Side-chain substitutions in a minibinder against a mannose-specific EIIAB component

The target was the PTS system mannose-specific EIIAB component from the Terrabacteria group.

Target sequence: MLGLIVTGHGNFATGLQSSLRLIAGEKENMCFVDFEEKDSVEDLAGKLSVAIDSLTDVDGILFLCDLTGGSPFKTAVELSVKNDKPMEVIGGSNLPMVIELSMAKDFIDSLETLTNMAISTGKDSIVKFAFTAHKEDNNDEDGI

Starting binder sequence: SRELSRRFIKLAREIVEHAKRNLGKLKSPEDRYWWKETFRKAYKSFLNIMRYVAREKGLEEILPELEKTIKKMFEEAVS

In silico complex, binder last:
Amino acid sequence: MLGLIVTGHGNFATGLQSSLRLIAGEKENMCFVDFEEKDSVEDLAGKLSVAIDSLTDVDGILFLCDLTGGSPFKTAVELSVKNDKPMEVIGGSNLPMVIELSMAKDFIDSLETLTNMAISTGKDSIVKFAFTAHKEDNNDEDGI
Amino acid sequence: SRELSRRFIKLAREIVEHAKRNLGKLKSPEDRYWWKETFRKAYKSFLNIMRYVAREKGLEEILPELEKTIKKMFEEAVS
Repeated sequence: MLGLIVTGHGNFATGLQSSLRLIAGEKENMCFVDFEEKDSVEDLAGKLSVAIDSLTDVDGILFLCDLTGGSPFKTAVELSVKNDKPMEVIGGSNLPMVIELSMAKDFIDSLETLTNMAISTGKDSIVKFAFTAHKEDNNDEDGI
Repeated sequence: SRELSRRFIKLAREIVEHAKRNLGKLKSPEDRYWWKETFRKAYKSFLNIMRYVAREKGLEEILPELEKTIKKMFEEAVS
């Protein structure tokens, strides 16, 4: 069983939480931690430490951060090296990653596999609209 | 095997029950349409995860009946 911590500047985390709740519902073993204007880096580290500690039944944690190299990202990396539990940190997270991983984390036991899935989904979900986009070959989706 | 199928069906039921509640709260035809289109993407993700996990565990034989059951559940949720 793996855990997820979504964190970023402002309402990045709670904004994504709101969208997840609407689309698929919230799942267990997920935390959403904002780095708000009023927070110091020390406040953020405290909030992330509380989130890590709340995930008592997980074998590893994946952090989904807004920006690579921002304070949420750097703080997550610092906490990951201090903790005995395996942890990975991603920057550049988006809503499709959060939705997919909220479902996949209960079925995928490898933190490395979950991390690679997140990166692939994040990249593949960024598309430009095209009037002549090729039709999907999977016909079993046409009822939804 | 059967346990993996039960876990996927349980997750699908939770998602479908949640979806029905949210759709029932939406009054605008445009809001209902938008929500159904977004929900369909979550369903695609669910199928991809299910296929991946079954293949990783060497349990691909469960997929034909499981996918059929899951598709029916999701279609009923948004009909």

All structures and effects on binding described here were computed, not measured.

The first design carried Glu75Tyr in helix 3 of the binder, where the glutamate lay against target Ile144. Predicted affinity was essentially unaltered. The tyrosine found no lasting partner, which suggested that the original contact contributed little. The starting binder remained the incumbent, the best design so far and the basis for the next.

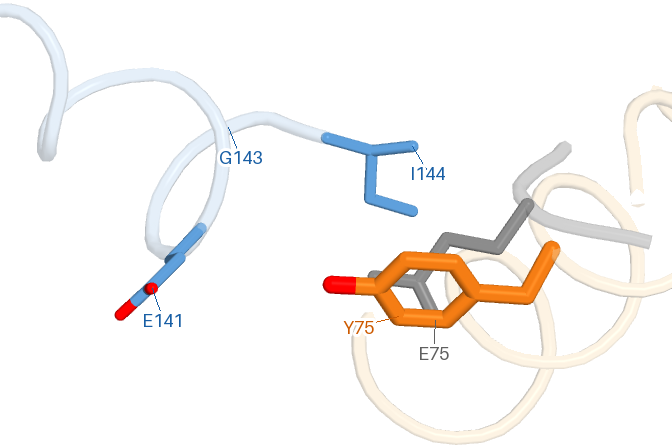
Glu75Tyr near target Glu141, Gly143 and Ile144, with the old side chain in gray, the new one in orange and target residues in blue. The close-ups each come from a single predicted structure, whose polar contacts are dashed; the text goes by what most predictions agree on, which may be fewer bonds.

The second design combined Trp35Phe/Lys71His/Glu75Phe. Binder Trp35, in helix 2, rested on target Leu22 and hydrogen-bonded to its backbone, while Lys71 grazed target Asp142 and Glu75 met target Ile144. Relative to the incumbent, the modelled association hardly changed. Phe35 kept the packing without the hydrogen bond, so that bond appeared dispensable. His71 and Phe75 only brushed target Ile144.

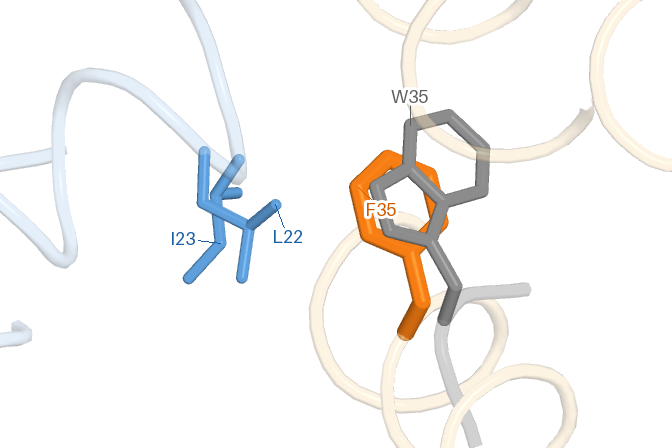
Trp35Phe beside target Leu22 and Ile23.

Tyr43Ile replaced a helix 2 ring that also leaned on target Ile144. This substitution in the binder was predicted to leave binding much as it was. Ile43 made no persistent contact, and binder Phe74 lost its hold on Ile144 too, another sign that the target's last residue offered little anchorage.

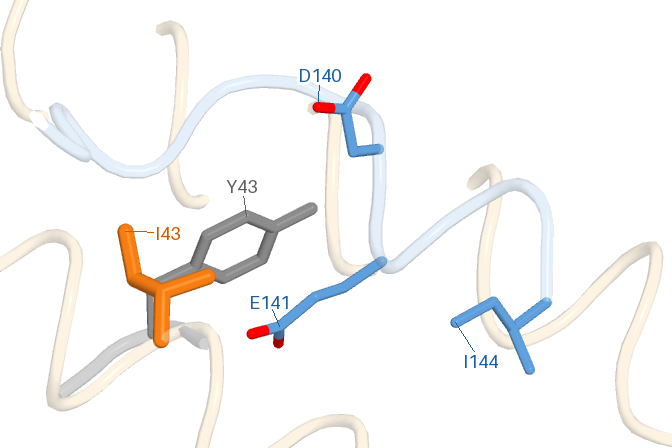
Tyr43Ile with target Asp140, Glu141 and Ile144.

Arg40Lys shortened another helix 2 side chain lying against target Ile144, while preserving its charge. The change did not appreciably alter the binder's computed affinity. Lys40 no longer engaged the target steadily, so the arginine's packing was probably expendable.

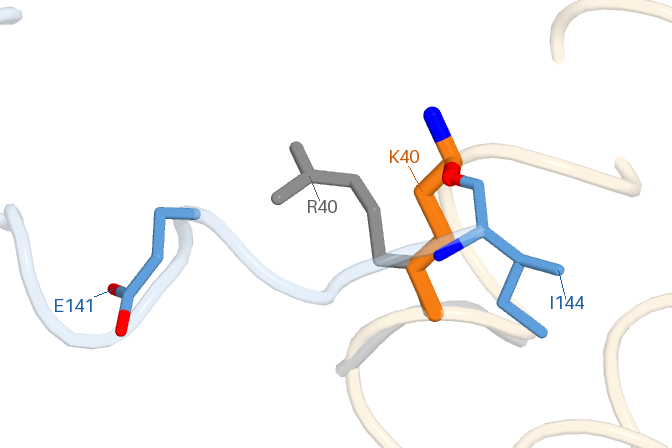
Arg40Lys near target Glu141 and Ile144.

Next came His18Phe/Phe74Ile/Glu75Phe. Binder His18, in helix 1, hydrogen-bonded to the backbone of target Arg21 and Gly25 and sat against Ala24 and Gly25; the other two residues touched target Ile144. With these substitutions in place, predicted binding fell sharply. The binder could not be placed reliably on the target, so no new contacts could be read. Because the contacts at positions 74 and 75 had already seemed expendable, suspicion fell on His18Phe, whose ring cannot form the hydrogen bonds of an imidazole.

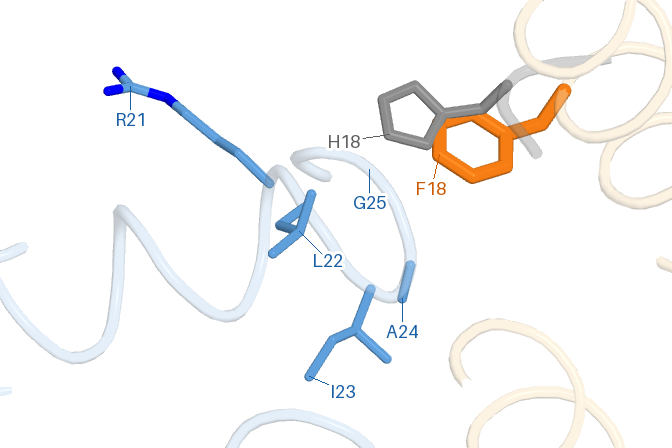
His18Phe with target Arg21, Leu22, Ile23, Ala24 and Gly25.

Ile49Val removed one carbon from a helix 2 side chain nestled against target Glu100, Met103 and Ala104. Predicted affinity improved, and this design became the incumbent. Val49 kept those neighbors and added target Met117. Binder Asn48 gained a hydrogen bond to target Glu100, and binder Val53 and Glu56 reached target Ile108 and Thr113, respectively, although Trp35 lost its bond to target Leu22. The smaller side chain may have let helix 2 settle more closely onto the target.

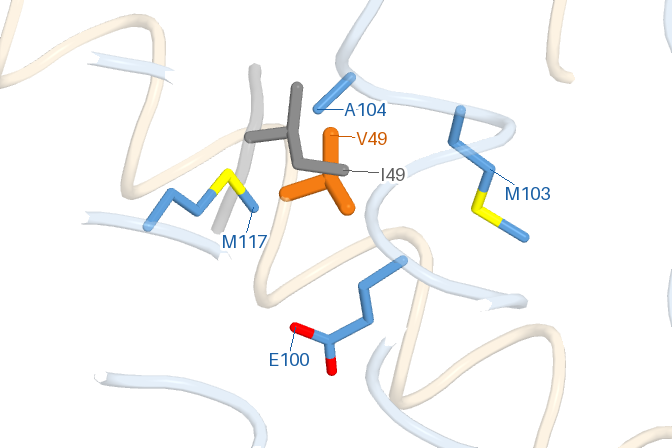
Ile49Val among target Glu100, Met103, Ala104 and Met117.

Ala42Val/Val53Ala enlarged one helix 2 residue and trimmed another. Ala42 had touched target Ile23, and Val53 target Phe107 and Ile108. Relative to the incumbent, the pair greatly strengthened the predicted association, and both were carried forward. Val42 lightly met target Ile23, Ile99 and Met103, while Ala53 retained only Phe107. New hydrogen bonds joined binder Ser45 to target Glu100 and binder Glu56 to the backbone of target Asp109. Glu56 also reached target Ile108, while binder Val49 and Tyr52 gave up some packing. The helix had plausibly found a better seat, though neither substitution could be credited alone.

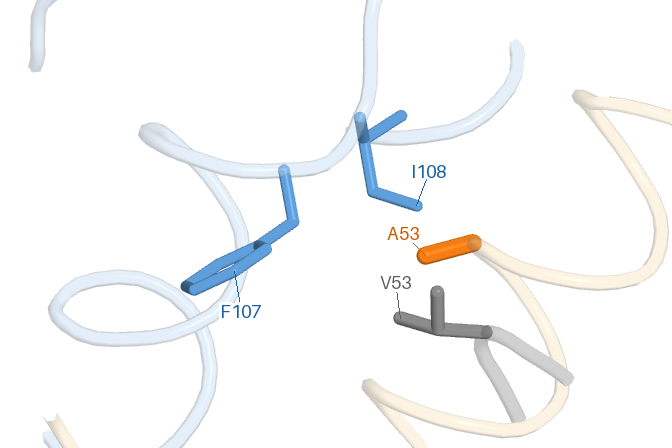
Val53Ala beside target Phe107 and Ile108.

Ser45Asn/Ala53Met changed the serine bonded to target Glu100 and the alanine facing target Phe107. These substitutions in the binder were predicted to weaken binding severely. Asn45 touched Glu100 without the hydrogen bond, and Met53 spread across target Phe107 and Ile108. Binder Tyr52 traded target Met117 for Ile108, Val49 lost target Met103, and Glu56 lost target Ile108. The methionine may have wedged the helix out of position, but the missing bond could also have contributed.

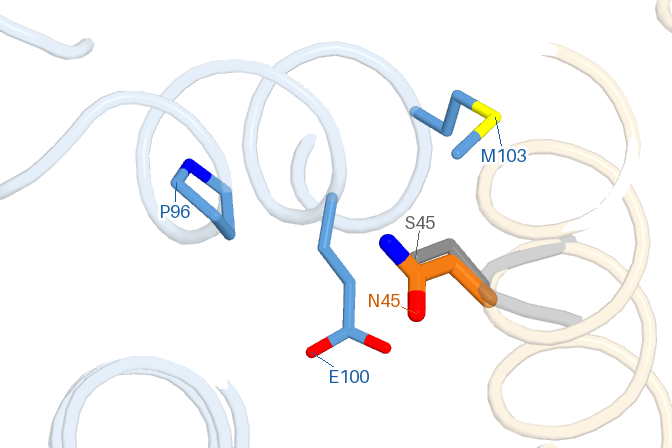
Ser45Asn with target Pro96, Glu100 and Met103.

Leu11Ala cut back a helix 1 residue that contacted target Met103 and Phe107. The change made little difference to the binder's predicted affinity and was not retained at this step. Ala11 still reached target Phe107, though binder Leu4 no longer did. The leucine's bulk was apparently unnecessary, perhaps because other binder residues also covered target Met103.

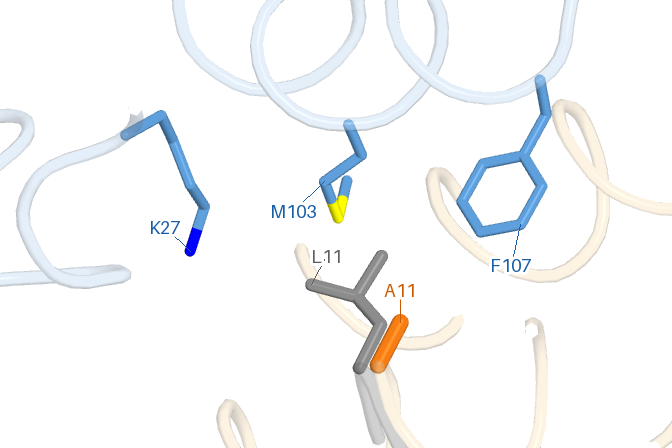
Leu11Ala near target Lys27, Met103 and Phe107.

The same substitution reappeared in Leu11Ala/Asn22Gln/Tyr52Thr. Binder Asn22 had hydrogen-bonded to the backbone of target Leu22, and Tyr52 had lain on target Thr113 and Met117. With all three in place, predicted binding rose, giving a new incumbent. Ala11 kept target Phe107, Gln22 only skimmed target Leu22, Thr52 fitted against target Ile108 and Met117, and Val42 settled onto target Met103. Since Leu11Ala alone had been neutral, the gain probably involved one or both of the others. A compact Thr52 would fit the earlier pattern along helix 2, but it was not tested separately.

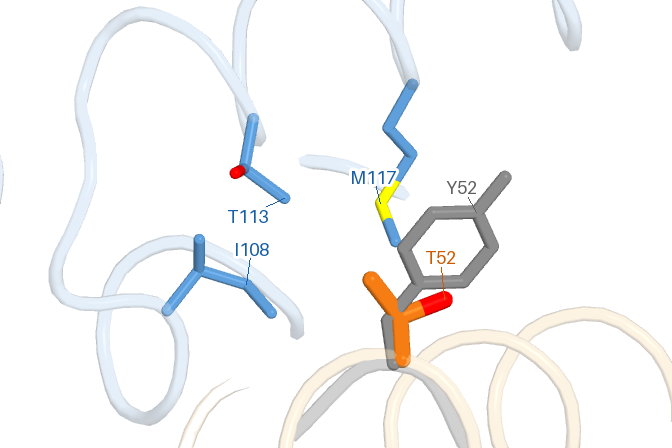
Tyr52Thr among target Ile108, Thr113 and Met117.

Phe8Leu/Ala53Ile altered two binder residues that flanked target Phe107. Predicted affinity was compromised. Both new side chains still touched that ring, and Ile53 added target Ile108. However, binder Val49 lost Phe107, and binder Glu56 exchanged its contacts with target Ile108 and the Asp109 backbone for a hydrogen bond to target Thr113. As with methionine, bulk at position 53 seemed to displace its neighbors, although a cost from Phe8Leu could not be excluded.

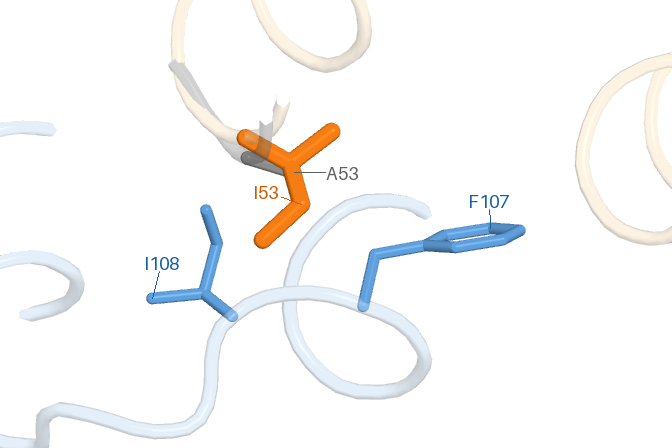
Ala53Ile beside target Phe107 and Ile108.

Trp35Phe was then tested alone, at a point when the tryptophan rested on target Leu22 and Ile23. Relative to the incumbent, it left the computed association about the same. Phe35 had no stable contact, implying that this patch of packing was not essential.

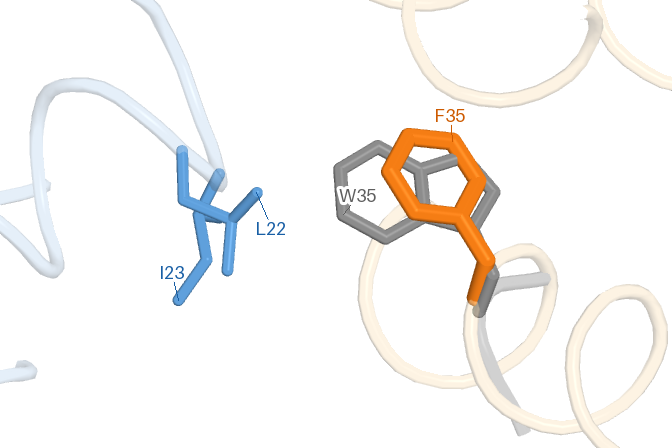
Trp35Phe with target Leu22 and Ile23.

Arg7Trp/His18Trp placed two indoles in helix 1. Arg7 had bonded to the backbone of target Asp106 and lain along Phe107. His18 had bonded to the backbone of target Arg21, Leu22 and Gly25 while touching Ala24 and Gly25. These substitutions in the binder weakened modelled binding. Trp7 made only glancing contact with target Phe107, and Trp18 kept the packing but bonded only to target Leu22. The original polar side chains probably suited the exposed backbone better, though their separate contributions were unresolved.

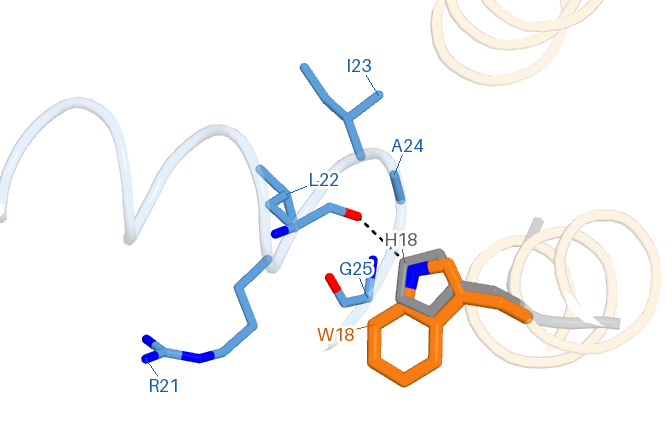
His18Trp with target Arg21, Leu22, Ile23, Ala24 and Gly25.

Lys44Tyr/Ser45Gln/Ala53Ser lay wholly in helix 2. Lys44 had grazed target Asn139, Ser45 had bonded to target Glu100, and Ala53 had touched target Phe107. Together the changes did not noticeably alter the binder's expected affinity. Tyr44 had no regular partner, and packing around target Ile144 thinned. Gln45 stayed against target Glu100 but bonded to the backbone of Pro96, while Ser53 added a bond to the backbone of target Phe107. Position 53 thus seemed to accept a small polar group, and the Ser45 bond appeared replaceable.

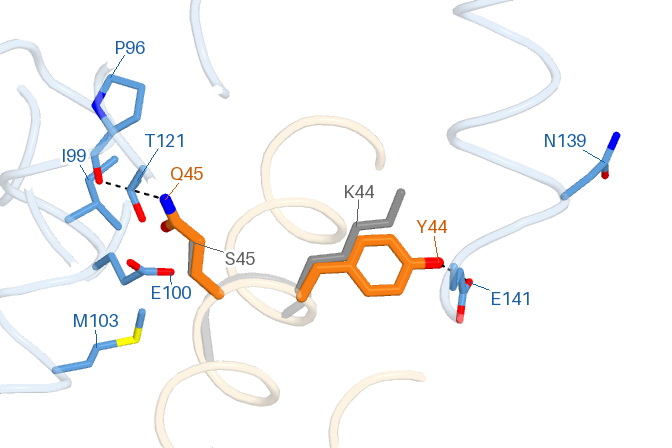
Ser45Gln and Lys44Tyr with target Pro96, Ile99, Glu100, Met103, Thr121, Asn139 and Glu141.

Arg51Phe replaced a helix 2 residue that formed a salt bridge with target Glu141. With it in place, predicted binding stayed level. Phe51 did not engage the target consistently. The bridge may have been worth little, as is common for ion pairs that compete with water.

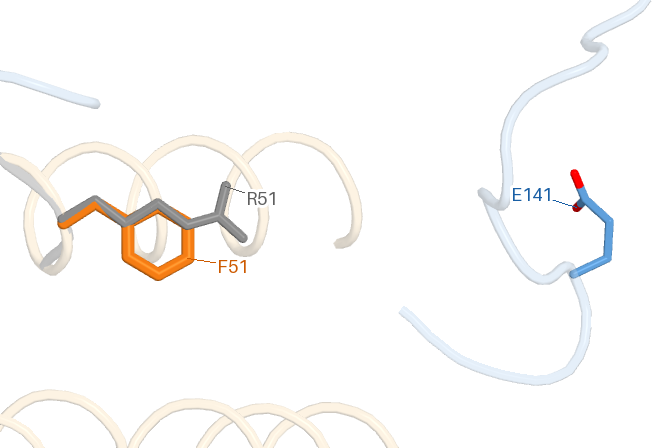
Arg51Phe near target Glu141.

Phe8Val/Phe74Trp changed binder rings that touched target Phe107 and Ile144, respectively. Computed affinity was effectively unaltered. Val8 kept its contact whereas Trp74 did not, and binder Phe39 and Phe46 gained target Ile23 and Phe107, respectively. Binder Arg40 left target Ile144, and His18 lost its bonds to target Arg21 and Gly25. Those bonds were therefore either dispensable or compensated, so their loss alone might not explain the earlier His18 designs. The tolerance of Val8 also pointed toward Ile53 as the liability in Phe8Leu/Ala53Ile.

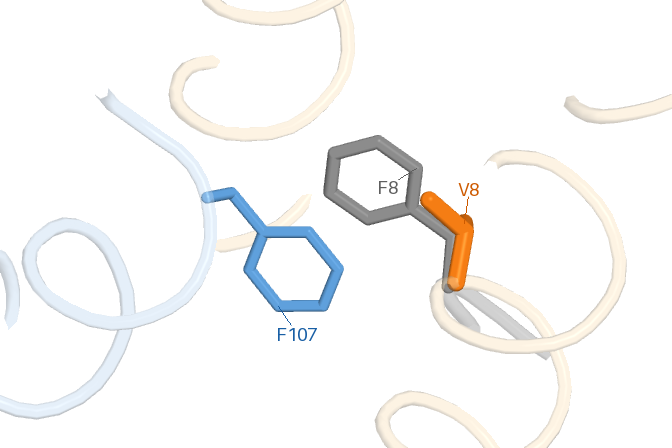
Phe8Val beside target Phe107.

Ile9Thr put a polar group at a helix 1 position with no sustained target contact. This substitution in the binder left predicted binding about as it was. Thr9 also stayed clear of the target, the likely reason for the indifference.

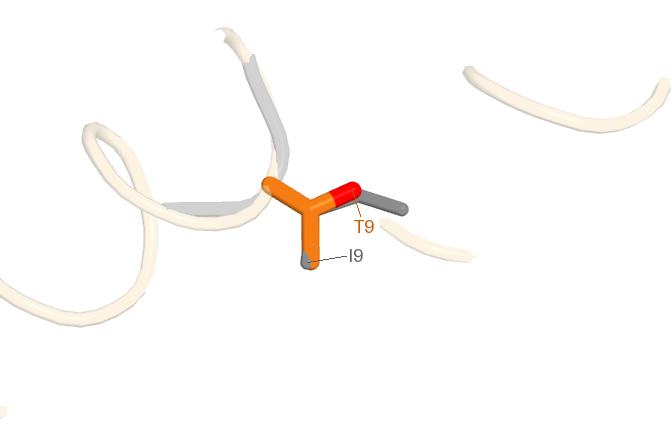
Ile9Thr, with no target residue close enough to be drawn.

Gly24Lys/Asn48Arg added two positive charges. Binder Gly24 had no steady partner, whereas Asn48 hydrogen-bonded to target Glu100. The changes scarcely affected the binder's modelled affinity. Lys24 remained unengaged, Arg48 lay against Glu100 and formed a salt bridge with it, and binder Val49 regained target Met117. The added contacts brought no evident benefit, possibly because desolvating and ordering an arginine offset its attraction.

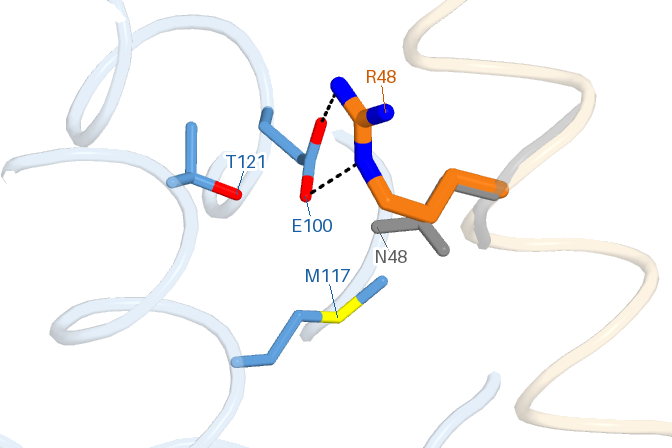
Asn48Arg with target Glu100, Met117 and Thr121.

Arg40Lys/Arg51Met/Glu75Ser involved the target's C-terminal tail, where binder Arg40 and Glu75 touched Ile144 and binder Arg51 paired with Glu141. With these substitutions in place, predicted binding held level. Lys40 contacted target Glu141 and Ile144, Ser75 kept Ile144, and Met51 had no lasting contact. Once more the tail seemed insensitive to which side chains faced it.

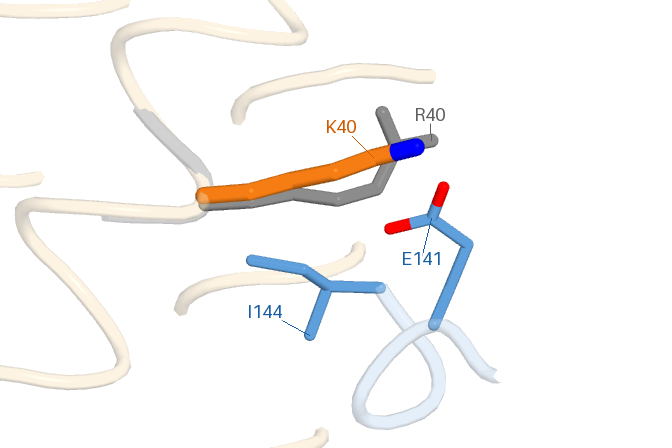
Arg40Lys beside target Glu141 and Ile144.

The best design overall was therefore the incumbent carrying Leu11Ala/Asn22Gln/Ala42Val/Ile49Val/Tyr52Thr/Val53Ala, which was predicted to bind far better than the starting binder and had a confidently modelled interface.

Final binder sequence: SRELSRRFIKAAREIVEHAKRQLGKLKSPEDRYWWKETFRKVYKSFLNVMRTAAREKGLEEILPELEKTIKKMFEEAVS

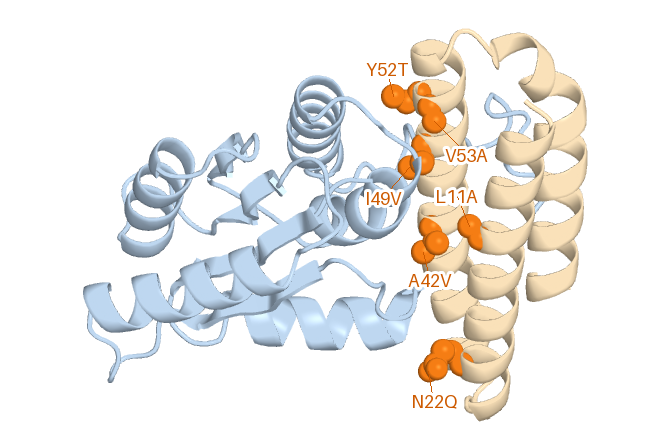
The whole final complex, with the target in pale blue, the binder in pale orange and side chains that differ from the start as orange spheres.

Taken together, the predictions favored a binder whose helix 2 presented compact side chains to the hydrophobic surface of target Met103, Ala104, Phe107, Ile108 and Met117. That meant valine at binder position 49, the only gain isolated by a single substitution, along with valine at 42, threonine at 52 and alanine at 53, which arrived in combinations. Serine was tolerated at 53, and small hydrophobic residues sufficed at 8 and 11 beside target Phe107.

Around this core, the favored designs kept polar partners: binder positions 45 and 48 beside target Glu100, binder Arg7, Glu56 and Lys57 along the target backbone from Asp106 to Ser110, and binder His18 against the target backbone from Arg21 to Gly25. The predictions argued against methionine or isoleucine at binder position 53, phenylalanine or tryptophan at 18, and possibly tryptophan at 7 and asparagine at 45, all judged only in combination. They offered no reward for reworking contacts with target Glu141 and Ile144.